# Editing a Minibinder Against a DUF1801 Protein

The target was a DUF1801 domain-containing protein from Micrococcales, possibly represented here by a single domain.

Target sequence: MTGTDKELAEAFHELVAENTSLAAKTWYGMPAYADADGKIVVAFKPGSKFKIRYATLEFQQAATLDDGNLWPVGFALTKMDDADKKRIAAILKAAVGV

Its site combined an aromatic loop (Trp27, Tyr28), a lysine-rich stretch (Lys49, Phe50, Lys51) and a strand bearing Glu58.

Starting binder, 79 residues: GNTDVSGLSAAERAELREYVDDMQQYLDAIASGEYRPPQPRQTLVEEVGGLTFEVEFDANSPREVRRAQRYFERIRARL

The predicted pose of the binder on its target:
Amino acid sequence: MTGTDKELAEAFHELVAENTSLAAKTWYGMPAYADADGKIVVAFKPGSKFKIRYATLEFQQAATLDDGNLWPVGFALTKMDDADKKRIAAILKAAVGV
Amino acid sequence: GNTDVSGLSAAERAELREYVDDMQQYLDAIASGEYRPPQPRQTLVEEVGGLTFEVEFDANSPREVRRAQRYFERIRARL
Repeated sequence: MTGTDKELAEAFHELVAENTSLAAKTWYGMPAYADADGKIVVAFKPGSKFKIRYATLEFQQAATLDDGNLWPVGFALTKMDDADKKRIAAILKAAVGV
Repeated sequence: GNTDVSGLSAAERAELREYVDDMQQYLDAIASGEYRPPQPRQTLVEEVGGLTFEVEFDANSPREVRRAQRYFERIRARL
């Protein structure tokens, strides 16, 4: 994991720890976060190892982001300022059922 | 993609072996349907000891997934 992806992964890890009780685990070399049943709720996919110009926050089916007929299953992330952190914190709380 | 591992130190070979293990698990999850990446065109790239190991495949193509699996099998055989 390269420098920018490492910084984003570390910042995302802190947000997960601050806003959820998800357990950190490694999921085929990627940081991932599982619920009490061991189901992955969200994973951090670094862009550099996949030749993609952004990192991805990938939400899995265990995430409770359902909102009518349209809801997010992933986000592209290139930087994480304070406003981004607040948005991600809110998304994480929703993903685990508040 | 490159499969030549000559010139890597023992530590670099161990690093590469760990990466190969991770990517074999990733490809197995795709092949079994346990995981469906959101973008079907996939590139996997890693640098170890100044060498670049890269493979591109369509995750929706069983043939291309198998070809990517064989790429990592070839690297492992040379470690």

On the binder's first helix, Asp22 and Tyr26 lay against target Tyr28. In the following loop, Tyr35 and Pro38 met target Glu58. Binder strand residues 43 to 46 ran along the lysine-rich stretch, assisted by Glu54 from the second strand.

All structures and binding effects described here were predicted by computation, and none was measured. Each variant was made from and compared with the reference, the best design up to that point.

## 1. F53Y

The F53Y edit was predicted to be tolerated, with no clear gain, and was not kept. Neither ring at this second-strand position made a lasting target contact. Elsewhere, target Tyr28 exchanged its contact with binder Tyr35 for one with Ala29.

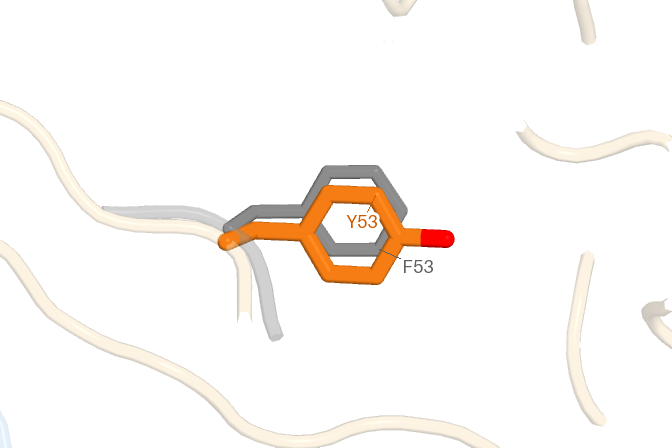
F53Y, with the old side chain gray and the new one orange; target residues, otherwise blue, are too distant to appear. Throughout, dashed lines are the polar contacts of just the one model drawn; the description keeps to bonds found in a majority of the models.

## 2. T3V

With T3V, predicted affinity was essentially unchanged, and the reference stayed. Valine replaced a hydroxyl with a methyl group in the binder's N-terminal loop, where neither residue steadily engaged the target.

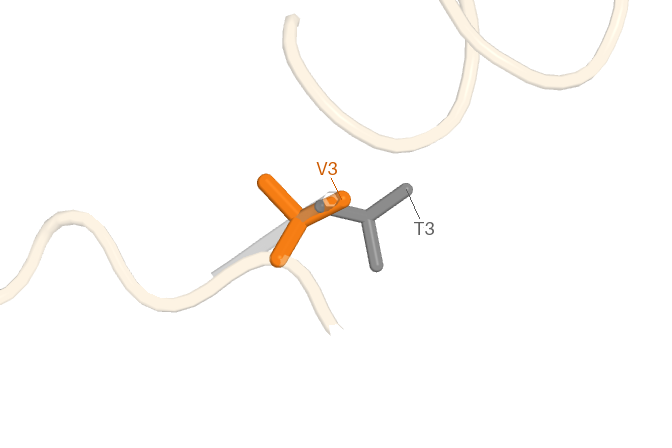
T3V, with no target residue near enough to draw.

## 3. M23N and T43E

The variant carrying M23N and T43E greatly underperformed in silico and could not be placed reliably on the target. In the reference, helical Met23 grazed target Tyr28, and strand residue Thr43 rested against target Lys51. A glutamate near lysine might seem attractive, but glutamate favors strands less than threonine does, and asparagine is a poor helix former. Either edit could have been responsible.

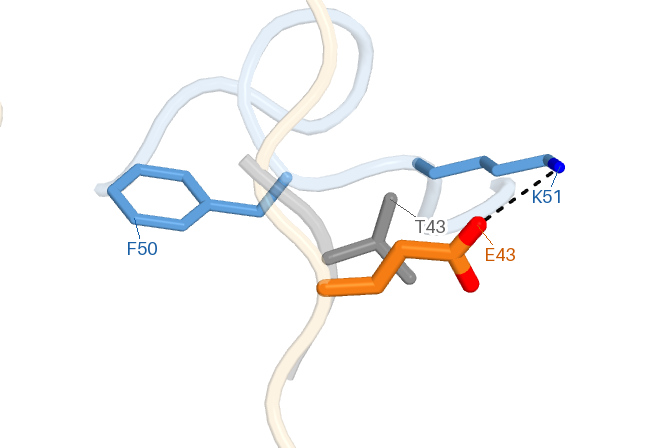
T43E beside target Phe50 and Lys51.

## 4. E54V

On its own, E54V was predicted to be severely damaging. Binder Glu54 had lain against target Lys51 and formed a salt bridge with it, whereas the variant had no dependable binding arrangement. Valine suits a strand but carries no charge, which suggests that the ion pair helped to position the binder.

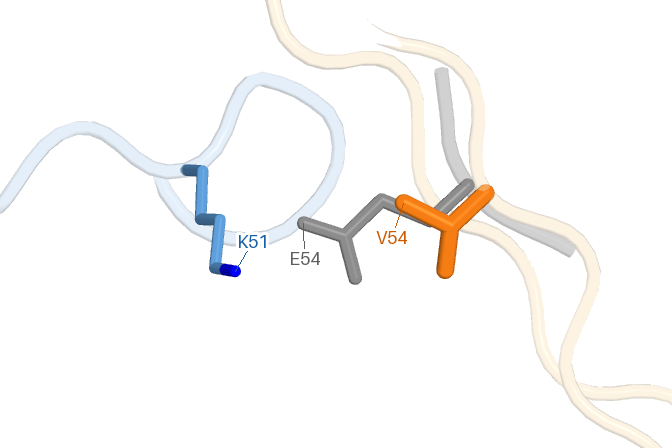
E54V beside target Lys51.

## 5. Y35W and L44S

Combining Y35W with L44S lowered predicted affinity and left the binding geometry uncertain. Binder Tyr35 had contacted target Trp27 and Tyr28 and hydrogen-bonded to Glu58, while binder Leu44 had leaned on target Phe50. Tryptophan lacks tyrosine's hydroxyl and serine lacks leucine's nonpolar bulk, so both edits offered plausible causes.

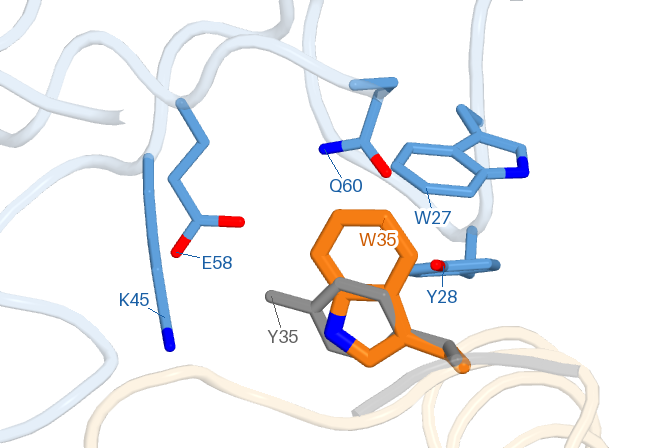
Y35W overlaid on the earlier pose, with target Trp27, Tyr28, Lys45, Glu58 and Gln60.

## 6. M23Y and V45D

The M23Y and V45D variant was expected to be a weaker binder, and no trustworthy complex emerged. Tyrosine enlarged a helical residue that had only brushed target Tyr28. Binder Val45 had contacted target Lys49 and shared a backbone hydrogen bond with it. Aspartate, a poor strand former, may have disturbed this pairing despite its complementary charge, although the edits were not separated.

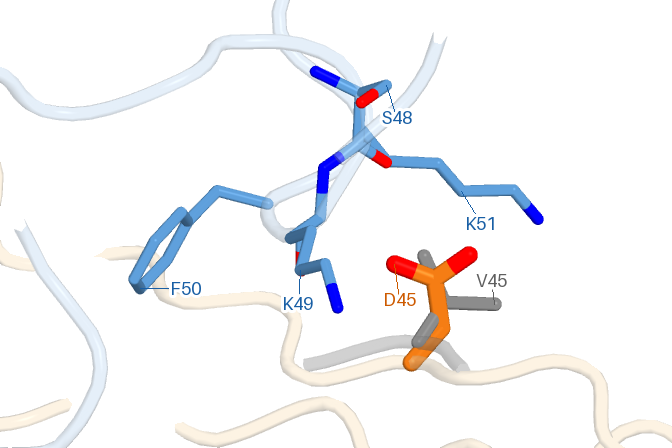
V45D overlaid on the earlier pose, with target Ser48, Lys49, Phe50 and Lys51.

## 7. Y35W and Q42W

Together, Y35W and Q42W gave a variant far inferior by the score, with no reliable placement. Binder position 35 again lost the hydroxyl suited to target Glu58, and a large ring replaced strand residue Gln42, which had skimmed target Lys45 and Phe50. Both variants containing Y35W fared poorly, casting suspicion on it without isolating it.

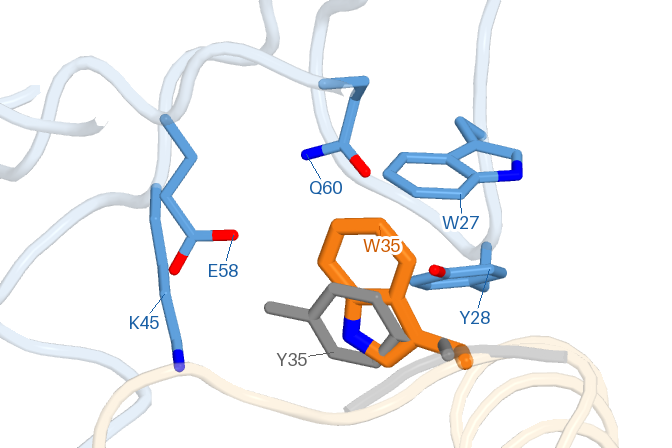
Y35W superimposed on the earlier pose, near target Trp27, Tyr28, Lys45, Glu58 and Gln60.

## 8. E18R and P38L

The pair E18R and P38L greatly outperformed the reference in silico, and both edits were carried forward. Helix position 18 had no stable target contact before or after. In the loop, Leu38 retained proline's contact with target Glu58, added a backbone hydrogen bond to it and reached target Val73. Leucine offers a backbone NH and a projecting nonpolar side chain, which may explain the gain, though E18R could have contributed.

The binder also shifted. Its Asp22 and Tyr26 met target Trp27, and Asp22 hydrogen-bonded to the backbone of target Tyr28. In exchange, Asp22 left target Gly29, and binder Tyr26 and Tyr35 left Tyr28.

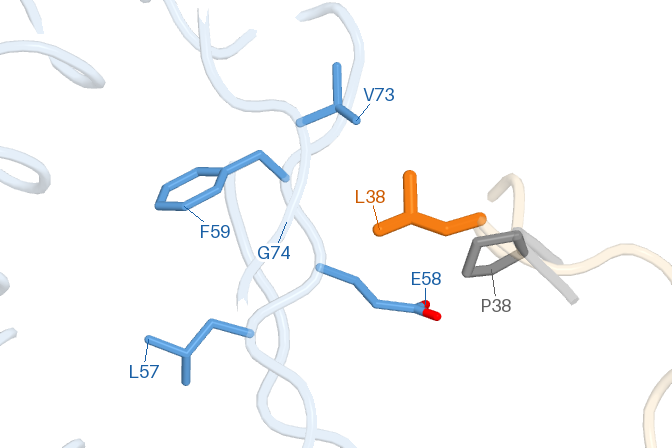
P38L among target Leu57, Glu58, Phe59, Val73 and Gly74.

## 9. A29L

Predicted affinity was higher with A29L, which entered the reference. Both residues at this helix position touched target Trp27, and leucine presumably offered the ring more nonpolar surface. The contacts explained the gain only partly, since binder Tyr26 and Tyr35 lost Trp27, and binder Glu34 lost a salt bridge to target Lys25.

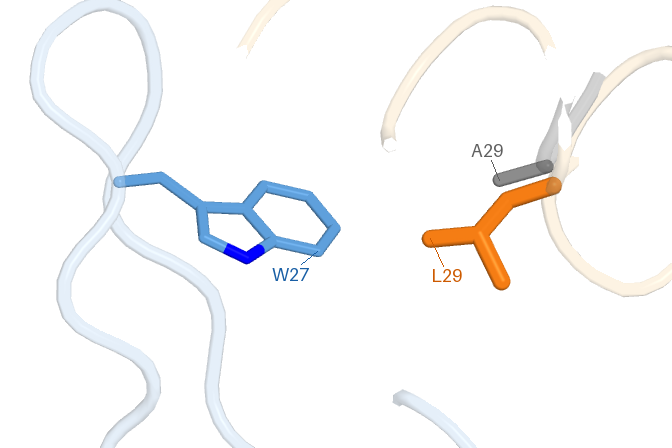
A29L beside target Trp27.

## 10. T3V and L29M

With T3V and L29M, the variant was expected to be a stronger binder and became the reference. Binder position 3 still made no steady contact. Where Leu29 had met target Trp27, Met29 lay against target Lys25 and Ile40, perhaps because its longer, flexible chain could reach them. The earlier neutrality of T3V made L29M the likelier cause.

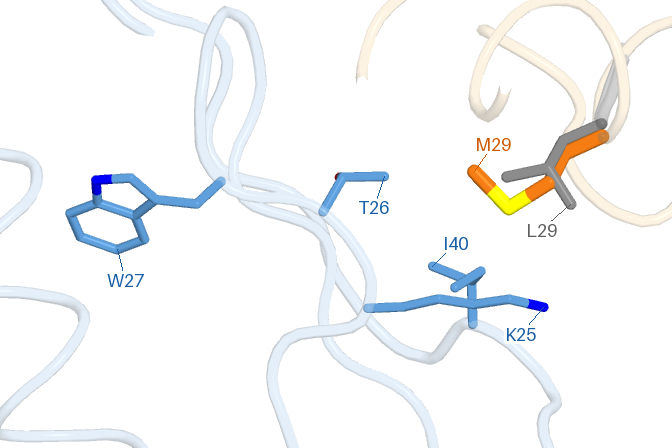
L29M with target Lys25, Thr26, Trp27 and Ile40.

## 11. R18K and E34A

Introducing R18K and E34A made predicted affinity much lower. By now, binder Arg18 rested on target Tyr28, a contact that lysine did not maintain, possibly for want of arginine's flat guanidinium group. Loop position 34 was marginal to the interface with either residue. Binder Asp22 also lost a hydrogen bond to the target Trp27 backbone, but neither edit could be blamed alone.

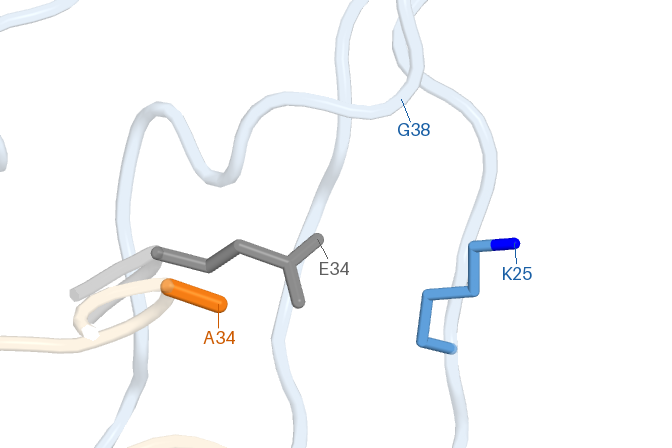
E34A with target Lys25 and Gly38.

## 12. P37W and E46P

The edits P37W and E46P were predicted to be highly damaging together, and the complex was no longer well defined. Loop residue Pro37 had only grazed target Lys45 and Glu58, whereas binder Glu46 had formed a salt bridge with target Lys49. Proline at 46 removed that charge and may have distorted the strand, while tryptophan at 37 may have reshaped the loop.

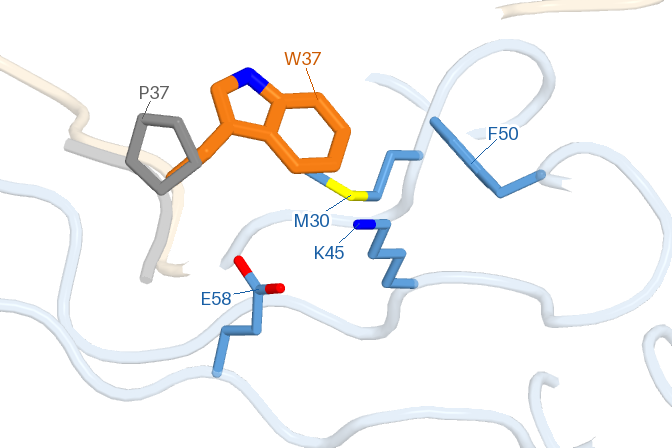
P37W with target Met30, Lys45, Phe50 and Glu58.

## 13. R18V and E54K

A variant with R18V and E54K underperformed by a wide margin in silico. Binder Val18 lost arginine's contact with target Tyr28, and Lys54 lost glutamate's salt bridge to target Lys51. The binder moved, its Asp22 now pairing with target Lys49. Charge repulsion at 54 was a plausible contributor, consistent with the need for an acid suggested by E54V.

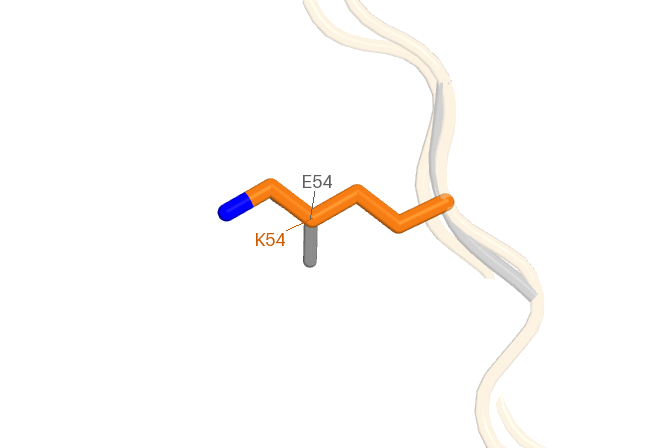
E54K, with the old binder overlaid on the new pose and no target residue within drawing range.

## 14. Q25N and P37H

Pairing Q25N with P37H produced a design much inferior by the score. Helical Gln25 had spanned target Lys25 and Thr26, but the shorter asparagine reached only Thr26. Binder His37, like proline, made only glancing contact with target Lys45 and Glu58. Reduced reach, a less stable helix or a looser loop could each have mattered.

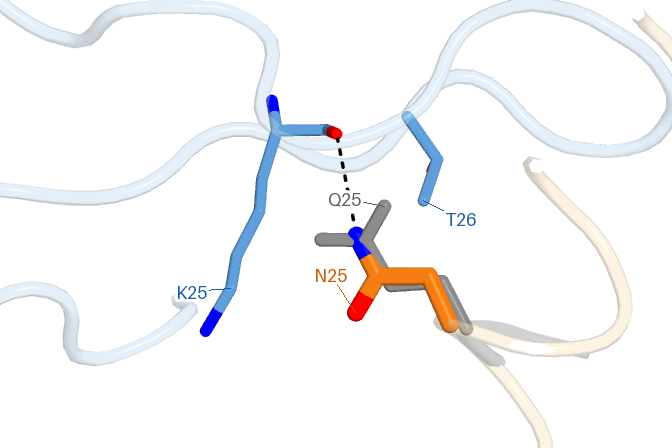
Q25N beside target Lys25 and Thr26.

## 15. Y26R and M29V

After Y26R and M29V, predicted affinity was far lower. Binder Tyr26 had contacted target Met30, but Arg26 met target Tyr28 in a shifted pose. Val29 gave up methionine's contacts with target Lys25 and Ile40 and merely brushed Tyr28. Binder Asp22 also lost its bond to the target Trp27 backbone, suggesting that the edits jointly unseated the helix.

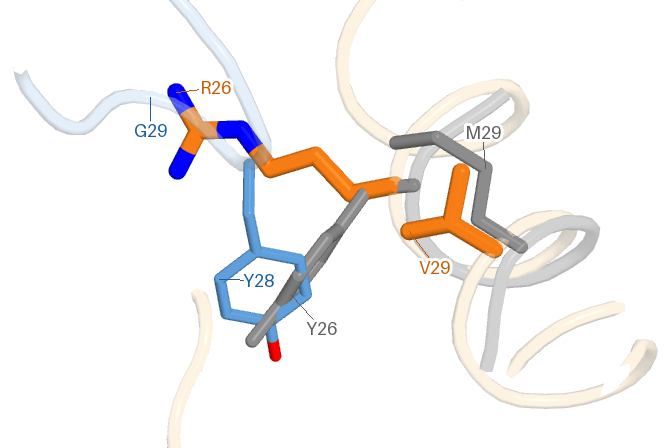
Y26R and M29V near target Tyr28 and Gly29, with the old binder overlaid on the new pose.

## 16. D22G

The single edit D22G was expected to yield a weaker binder. Binder Asp22 had touched target Thr26 and Tyr28 and hydrogen-bonded to the backbone of Trp27 and Tyr28. Glycine scarcely reached this loop, and new contacts from binder Gln25 and Tyr26 to target Trp27 did not compensate. The carboxylate probably served as an anchor, though glycine may also have loosened the helix.

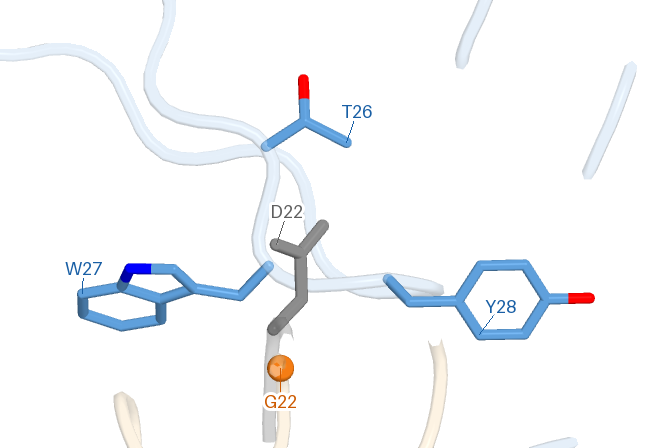
D22G with target Thr26, Trp27 and Tyr28.

## 17. Y26Q and T43V

The combination of Y26Q and T43V was predicted to be very damaging. Binder Gln26 preserved contact with target Met30, but without an aromatic face. Val43 lost threonine's contact with target Lys51 and only skimmed Phe50, while binder Asp22 lost its bond to the target Trp27 backbone. With both helix and strand altered, the cost could not be assigned to either.

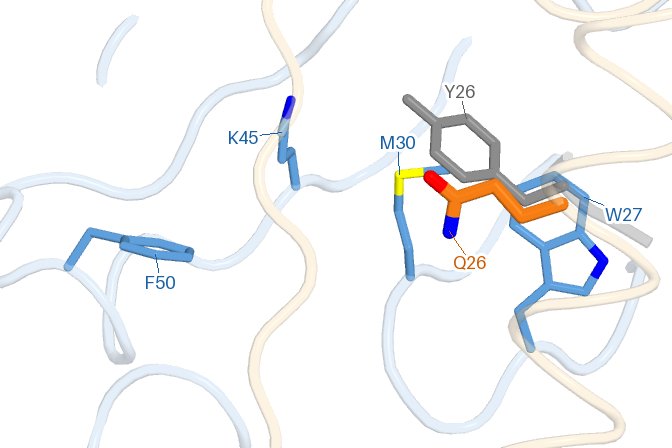
Y26Q with target Trp27, Met30, Lys45 and Phe50.

## The resulting design

Variant 10 was the best overall. It carried T3V, E18R, A29M and P38L relative to the start, was far superior by the score and had a confidently predicted interface.

Final sequence: GNVDVSGLSAAERAELRRYVDDMQQYLDMIASGEYRPLQPRQTLVEEVGGLTFEVEFDANSPREVRRAQRYFERIRARL

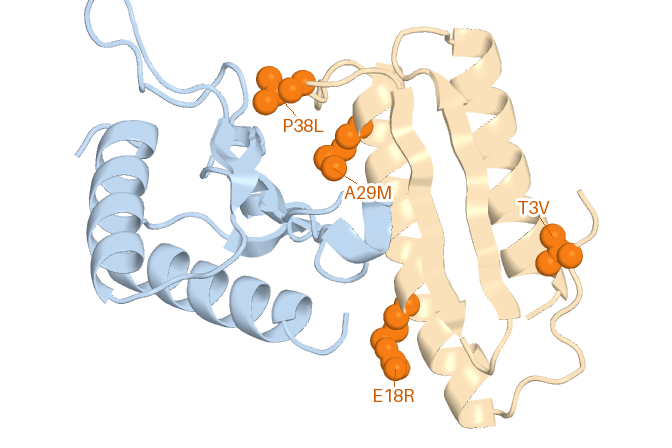
The final complex, with the target pale blue, the binder pale orange and side chains that differ from the start as orange spheres.

## What the target wants from a binder

Along the binder's helix, the predictions favored aspartate at 22 to bond with the backbone of target Trp27 and Tyr28, and a long, flexible nonpolar residue at 29 to reach target Lys25 and Ile40. Arg18, Gln25 and Tyr26 also appeared useful, on evidence from paired edits only. With the same caution, the binder's loop was best served by tyrosine at 35 and leucine at 38, both hydrogen-bonded to target Glu58, the leucine also reaching Val73.

On the strands, the predictions favored glutamate at 54 opposite target Lys51 and, less certainly, at 46 opposite Lys49, with binder Thr43, Leu44 and Val45 preserved along the lysine-rich stretch. They argued most directly against removing the acids at 22 and 54. More tentatively, they disfavored poor strand formers at 43 to 46, tryptophan in or beside the binding loop, and shorter side chains on the contacting face of the helix.